# Fitting a nanobody to glutamate racemase

A tryptophan sits in a surface loop of bacterial glutamate racemase, between helices that offer a mix of hydrophobic and charged side chains. That patch was the site for this nanobody design.

Target: MNNNSIGVFDSGLGGLTVLKEITSILPSENIVYFGDTARVPYGSRSKETVIKYTFQAINFLISKGVKAIVIACNTATARSLELAQAKYDIPIIGVIEAGARTAAYTTKNKVVGVIGTEGTINSKAYEGEIHKLDDRITIIGKACPLFVPIVEEGWANTEVAELTAKKYLEELQASNIDSLVLGCTHYPLLKKTINKVLEGKISLVNPARETAKDLKDVLTKNNLLNTNADKGGYYKYYVSDIPERFASIGKEFLNREITDIEQVEIQKY

Starting nanobody: QVQLQESGGGLVQAGGSLRLSCAVSGIIFSAAIMYWYRQAPGKQRELVAIIFQSGETVYADSAKGRFTISRDNTKNTVYLQMDNLKPEDTAVYYCNASINRQQYWGQGTQVTVSS

In silico complex, binder last:
Amino acid sequence: MNNNSIGVFDSGLGGLTVLKEITSILPSENIVYFGDTARVPYGSRSKETVIKYTFQAINFLISKGVKAIVIACNTATARSLELAQAKYDIPIIGVIEAGARTAAYTTKNKVVGVIGTEGTINSKAYEGEIHKLDDRITIIGKACPLFVPIVEEGWANTEVAELTAKKYLEELQASNIDSLVLGCTHYPLLKKTINKVLEGKISLVNPARETAKDLKDVLTKNNLLNTNADKGGYYKYYVSDIPERFASIGKEFLNREITDIEQVEIQKY
Amino acid sequence: QVQLQESGGGLVQAGGSLRLSCAVSGIIFSAAIMYWYRQAPGKQRELVAIIFQSGETVYADSAKGRFTISRDNTKNTVYLQMDNLKPEDTAVYYCNASINRQQYWGQGTQVTVSS
Repeated sequence: MNNNSIGVFDSGLGGLTVLKEITSILPSENIVYFGDTARVPYGSRSKETVIKYTFQAINFLISKGVKAIVIACNTATARSLELAQAKYDIPIIGVIEAGARTAAYTTKNKVVGVIGTEGTINSKAYEGEIHKLDDRITIIGKACPLFVPIVEEGWANTEVAELTAKKYLEELQASNIDSLVLGCTHYPLLKKTINKVLEGKISLVNPARETAKDLKDVLTKNNLLNTNADKGGYYKYYVSDIPERFASIGKEFLNREITDIEQVEIQKY
Repeated sequence: QVQLQESGGGLVQAGGSLRLSCAVSGIIFSAAIMYWYRQAPGKQRELVAIIFQSGETVYADSAKGRFTISRDNTKNTVYLQMDNLKPEDTAVYYCNASINRQQYWGQGTQVTVSS
């Protein structure tokens, strides 16, 4: 049993959608969140740059004494998870395995769509993980680079979001998918808009909930659960850019106030 | 102080063309998402076109194939080229900028398309 914090890393604000699920399933755990808001977007960066940024984030979180790390960012998971697991001795999990497992078990016609950043889609990480479970599944990936700016400007439920989603999703609709993986931490905020454009006919897979369940299993197997409620449920936030902007926008992602937030010079790690 | 100033409106016959401009000051223009909206008499304001910081564009169905939005970051100006105009395009056209979750509106320019 261990009351040290869980480290949660995202490229920015979107990882709060994963944090929300973690706090729901594991309310007694302490959390240190790092959002690399000064260096977004990750999705258009080179693989080498994403790996470098991910290792700096992990080094920072380890310096805070975390007992396990969740890489919430799909792009960082896609590019870096295997290398991170090989380099560091504490448990490190990402979001793609949980999302891939859920998609493989949800599809009935074996045709699955995946939306995400260019980095996530071009890595083929979802294809690789899904095919470990069922190599007969056809995966159709689509990069959707405008979705993150739309969400971060607060337009997830606007005509702007609908028109953009219609543009991105028409190819996937024509391809007879029966399920769609929301392969970016920002995209759950677009769920209502995406469902509207898809006319409710396609099952949406959000990796965040299943990642939180995987985290619970990892903590249980390694005897790392915090069972002392008096020493749990505390959240500390770190960002590489302006804390006040993160707190203001992040309230929308969490549907609660963000207190106890600090800026970090992440490049030093 | 943020200012958006539309120009280029006027009277045009059906089938004709107009080019609207919107000059922007008081914000970092290259960081803004730029929009054109329109409002016809007795109707709600409706989106016409969007141009993102990347230069990528999105159009309402009513504008597709006839209207082209563009931006010139060196002049801090967004444009709307309107071709094959119809009487239904008669409206006040508004420029809008969105940056850091703040929206800024111009005062509008009248476009009138006669049959």

Numbering runs sequentially along each chain, without an antibody scheme. The structures and binding effects are all computed, and only experiments could confirm them.

At the start, the binder's I33, Y35 and S98 surrounded that tryptophan, the target's W155, while CDR2 lay against the target's L146, I150, V160 and L163. Each trial edited the template, meaning the best design so far, and was compared with it.

## Trial 1: S98->M

S98->M, in CDR3, made a far poorer predicted binder. The serine had rested against the target's W155, but the methionine variant could not be placed reliably. The longer side chain may not have fitted these particular surroundings. The template stood.

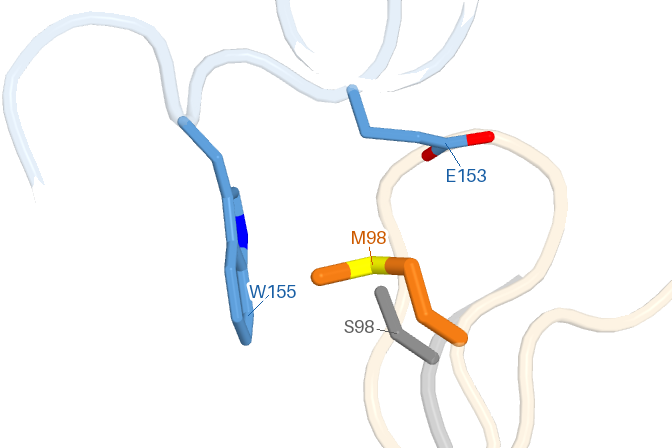
S98->M near the target's E153 and W155, with the old side chain gray, the new one orange and target residues blue. Dashes in these pictures mark polar contacts in a single prediction; the text counts only contacts that most of the models share.

## Trial 2: I33->F

I33->F, in CDR1, strengthened the modelled interaction. Isoleucine had touched the target's W155, whereas phenylalanine met P149 and E153. A flat ring plausibly suits the proline ring and the carbon stem of the glutamate. F33 joined the template.

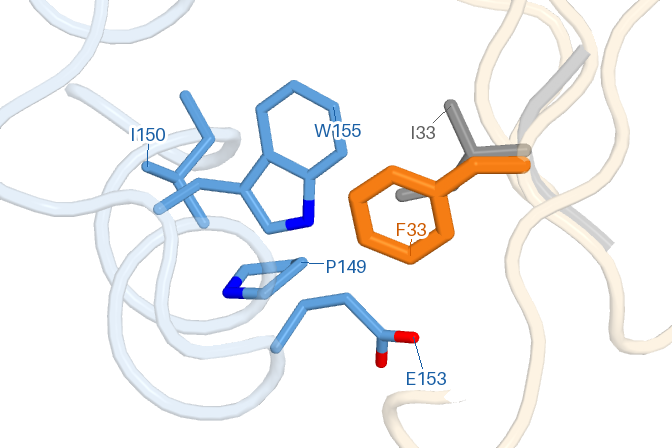
I33->F with the target's P149, I150, E153 and W155.

## Trial 3: F33->W

With F33->W, predicted binding was essentially unchanged. Tryptophan kept the contacts with the target's P149 and E153 and also reached I150. There seemed to be room for a larger ring, but no reward for it, and F33 stayed.

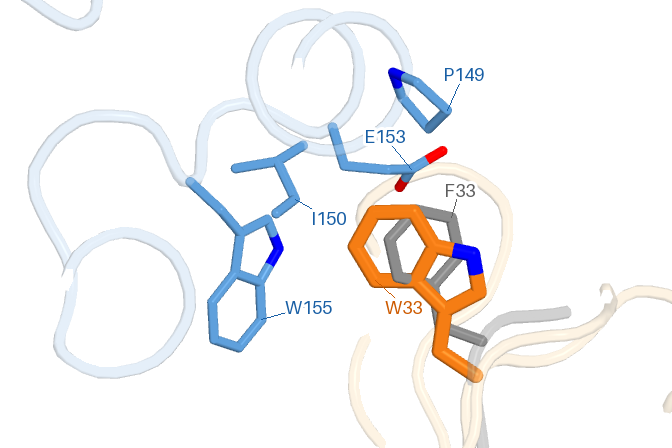
F33->W with the target's P149, I150, E153 and W155.

## Trial 4: F33->L

F33->L was a predicted loss. Leucine held on to the target's E153 but lost P149. Both aromatic residues had reached that proline and outperformed both aliphatic ones, suggesting that a broad ring mattered more than hydrophobicity alone. The template kept F33.

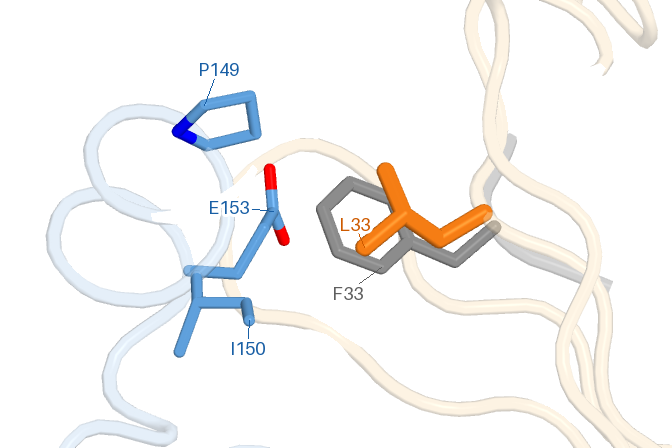
F33->L with the target's P149, I150 and E153.

## Trial 5: S98->M

S98->M, now alongside F33, gave a better predicted binder. In this template, the serine hydrogen-bonded to the target's E153. Methionine instead lay against both E153 and W155, while the binder's F33 gained contact with W155 and Q103 lost it.

Only position 33 distinguished this variant from that of trial 1, so the phenylalanine had probably arranged the interface in a way that accommodated methionine. M98 was carried forward.

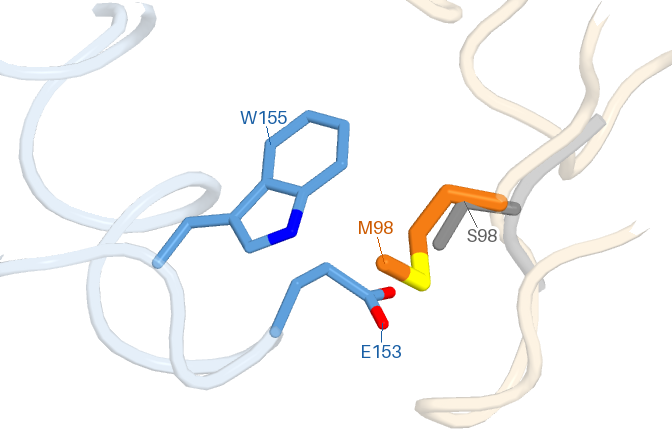
S98->M with the target's E153 and W155.

## Trial 6: F52->P and E56->W

Together, the CDR2 edits F52->P and E56->W were expected to hurt badly. F52 had covered the target's L146 and I150, and E56 had touched L146, but the variant had no dependable placement. Losing a ring, constraining the backbone or adding bulk could each have been responsible. Neither edit was kept.

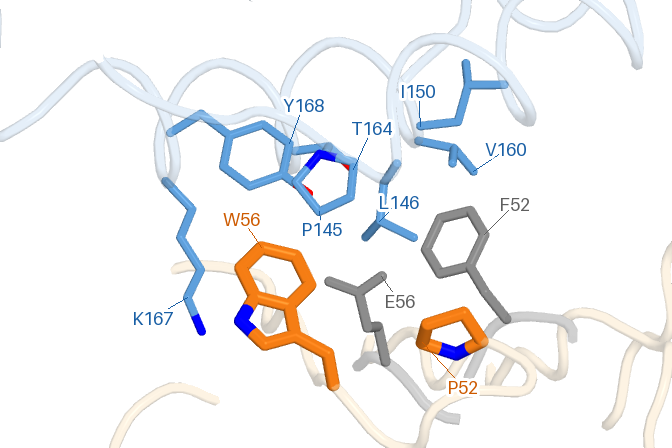
F52->P and E56->W with target residues including L146, I150, V160 and K167.

## Trial 7: E56->R

The modelled interaction became much weaker with E56->R. Glutamate had leaned on the target's L146, and the arginine variant's position was too uncertain to assign contacts. Repulsion from the target's nearby K167 is a possible cause. E56 remained.

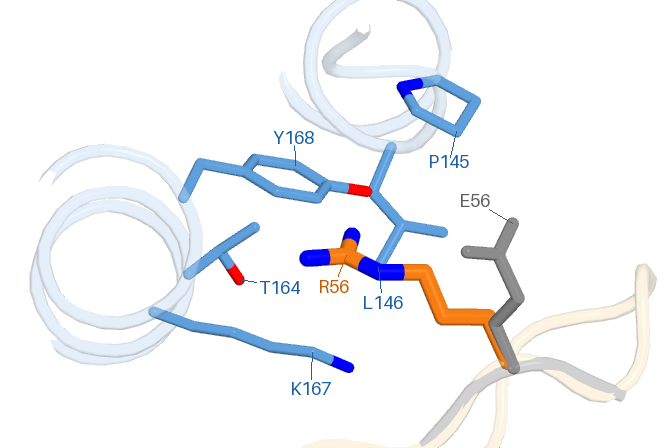
E56->R, laid onto the earlier design's pose, with target residues including L146, K167 and Y168.

## Trial 8: S54->N

S54->N, in CDR2, brought a predicted gain. Both residues only grazed the target's L146. Elsewhere, the binder's I50 picked up the target's W155, and framework residue L47 lost V160. These contacts did not clearly explain the improvement, but N54 entered the template.

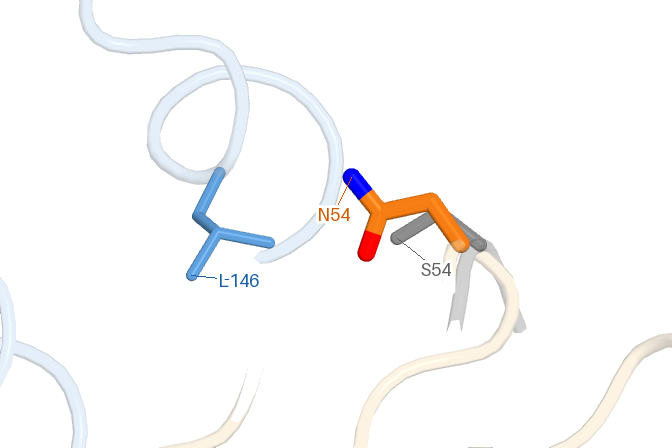
S54->N beside the target's L146.

## Trial 9: M98->K

M98->K produced a large predicted loss. Methionine had nestled against the target's E153 and W155; with lysine, no trustworthy complex emerged. Although lysine could in principle pair with the glutamate, the cost of partly burying its charge may have dominated. M98 was retained.

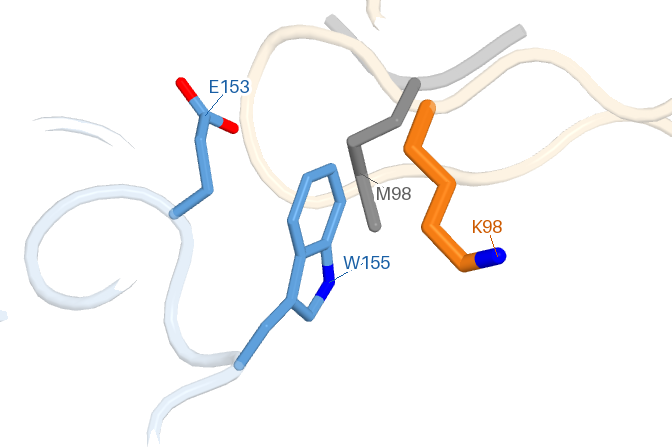
M98->K with the target's E153 and W155.

## Trial 10: Y35->V and E56->P

Y35->V in CDR1 and E56->P in CDR2 were jointly expected to help. Tyrosine had contacted the target's W155, whereas valine just brushed V160. Proline kept glutamate's contact with L146 but gave up a salt bridge to K167 and a hydrogen bond to Y168.

The binder's L47 and F52 gained the target's V160, and I50 traded W155 for L163. Meanwhile, the binder's V58 lost T164 and M98 lost E153. A closer hydrophobic fit may have outweighed the missing polar bonds, though neither edit could be credited alone. Both were carried forward.

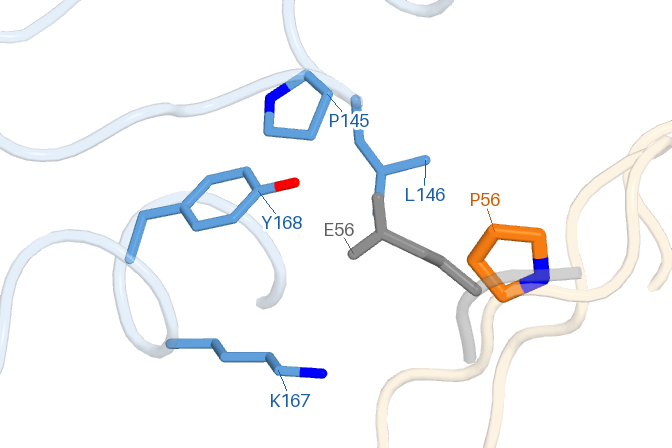
E56->P with the target's P145, L146, K167 and Y168.

## Trial 11: R101->Q

R101->Q, in CDR3, left predicted binding about level. Glutamine preserved arginine's contact with the target's I249 and added a hydrogen bond to S248, while the binder's M98 gained T158. The positive charge appeared dispensable here, but the template kept R101.

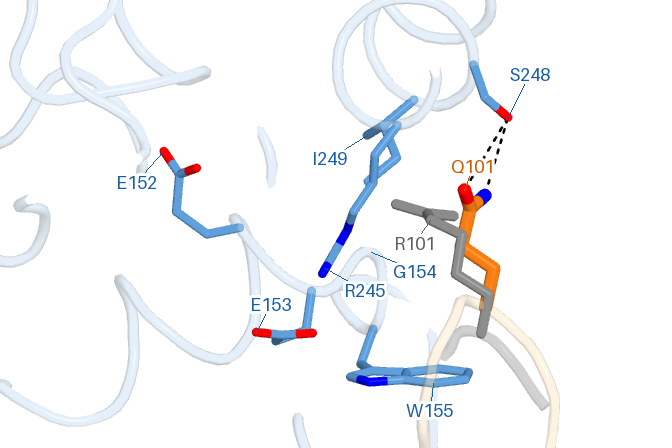
R101->Q with target residues including E153, W155, S248 and I249.

## Trial 12: I50->T and P56->I

Pairing I50->T with P56->I in CDR2 weakened the modelled interaction. I50 had spanned the target's V160 and L163, but the smaller, more polar threonine reached only V160. Isoleucine at 56 touched L146, as proline had. Reduced hydrophobic coverage or lost loop rigidity could explain the result, and both edits were dropped.

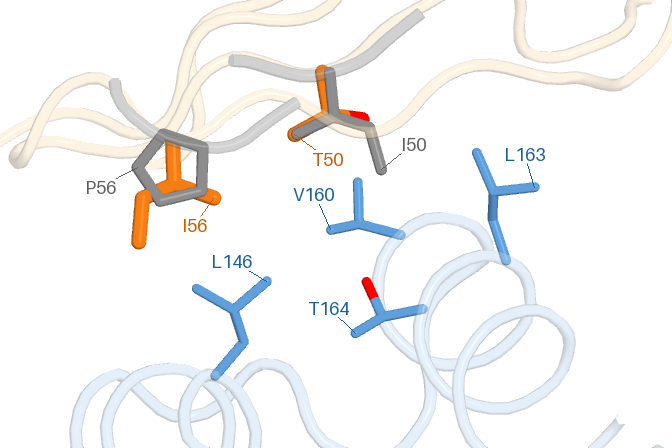
I50->T and P56->I with the target's L146, V160, L163 and T164.

## Trial 13: V58->R

V58->R, in CDR2, made a poorer predicted binder. Arginine kept valine's contacts with the target's L163 and K167 and added a hydrogen bond to Y168. However, the binder's T57 lost its backbone hydrogen bond to K167, and the binder's K64 came close to that same lysine. Crowded positive charges probably outweighed the new bond, and V58 stayed.

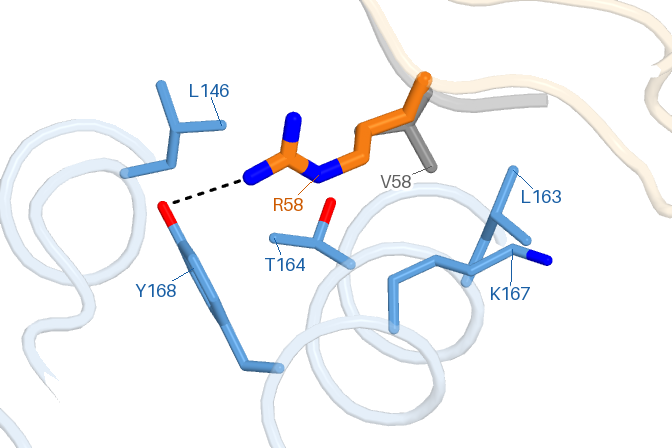
V58->R with target residues including L163, K167 and Y168.

## Trial 14: F52->I

F52->I was expected to hurt. Phenylalanine had bridged the target's L146, I150 and V160, whereas isoleucine reached only L146. The binder's V58 regained T164, apparently too little to replace the ring's coverage. F52 was kept.

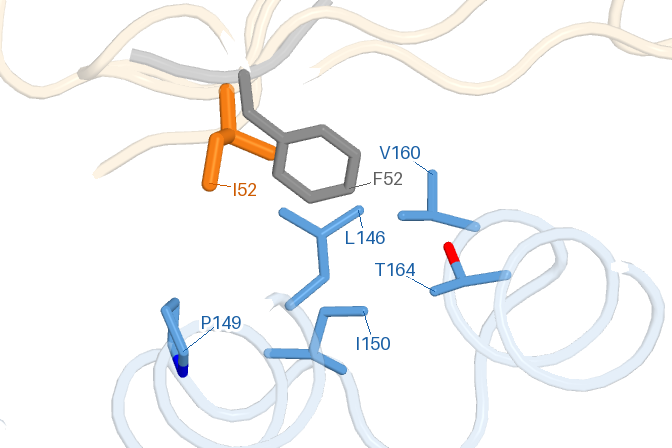
F52->I with target residues including L146, I150 and V160.

## What this target wants

The best design came from trial 10 and carried I33->F, Y35->V, S54->N, E56->P and S98->M. It was a far better predicted binder than the start, with a confidently modelled interface.

Final nanobody: QVQLQESGGGLVQAGGSLRLSCAVSGIIFSAAFMVWYRQAPGKQRELVAIIFQNGPTVYADSAKGRFTISRDNTKNTVYLQMDNLKPEDTAVYYCNAMINRQQYWGQGTQVTVSS

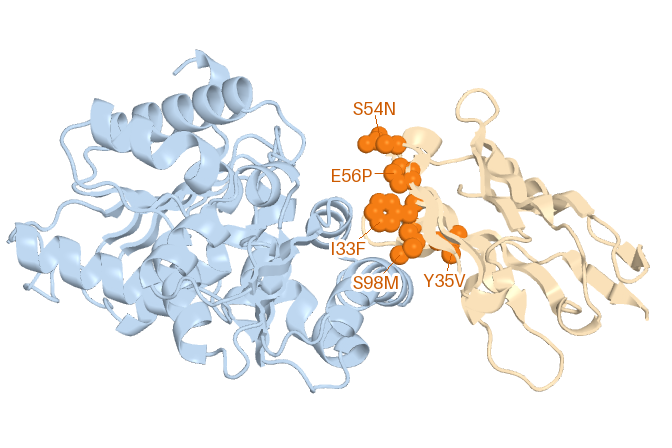
The final complex, with the target pale blue, the binder pale orange and side chains that differ from the start as orange spheres.

The predictions favor aromatic rings at binder positions 33 and 52. F33 covered the target's P149, I150, E153 and W155, and F52 spanned L146, I150 and V160. With F33 in place, they favor the flexible, uncharged M98 against the target's W155 and V160.

Around that core, the binder's hydrophobic L47, I50, P56 and V58 lined the target's helices, and Q103 touched W155. The binder's T57 backbone bonded to K167, and D61 formed a salt bridge with K166. N54 was favored for unclear reasons, V35 and P56 were supported only as a pair, and position 101 accepted arginine or glutamine.

The predictions argue against leucine or isoleucine in place of the rings, and against positive charge at binder positions 56, 58 and 98. Overall, they favor continuous hydrophobic coverage over extra hydrogen bonds at the edge.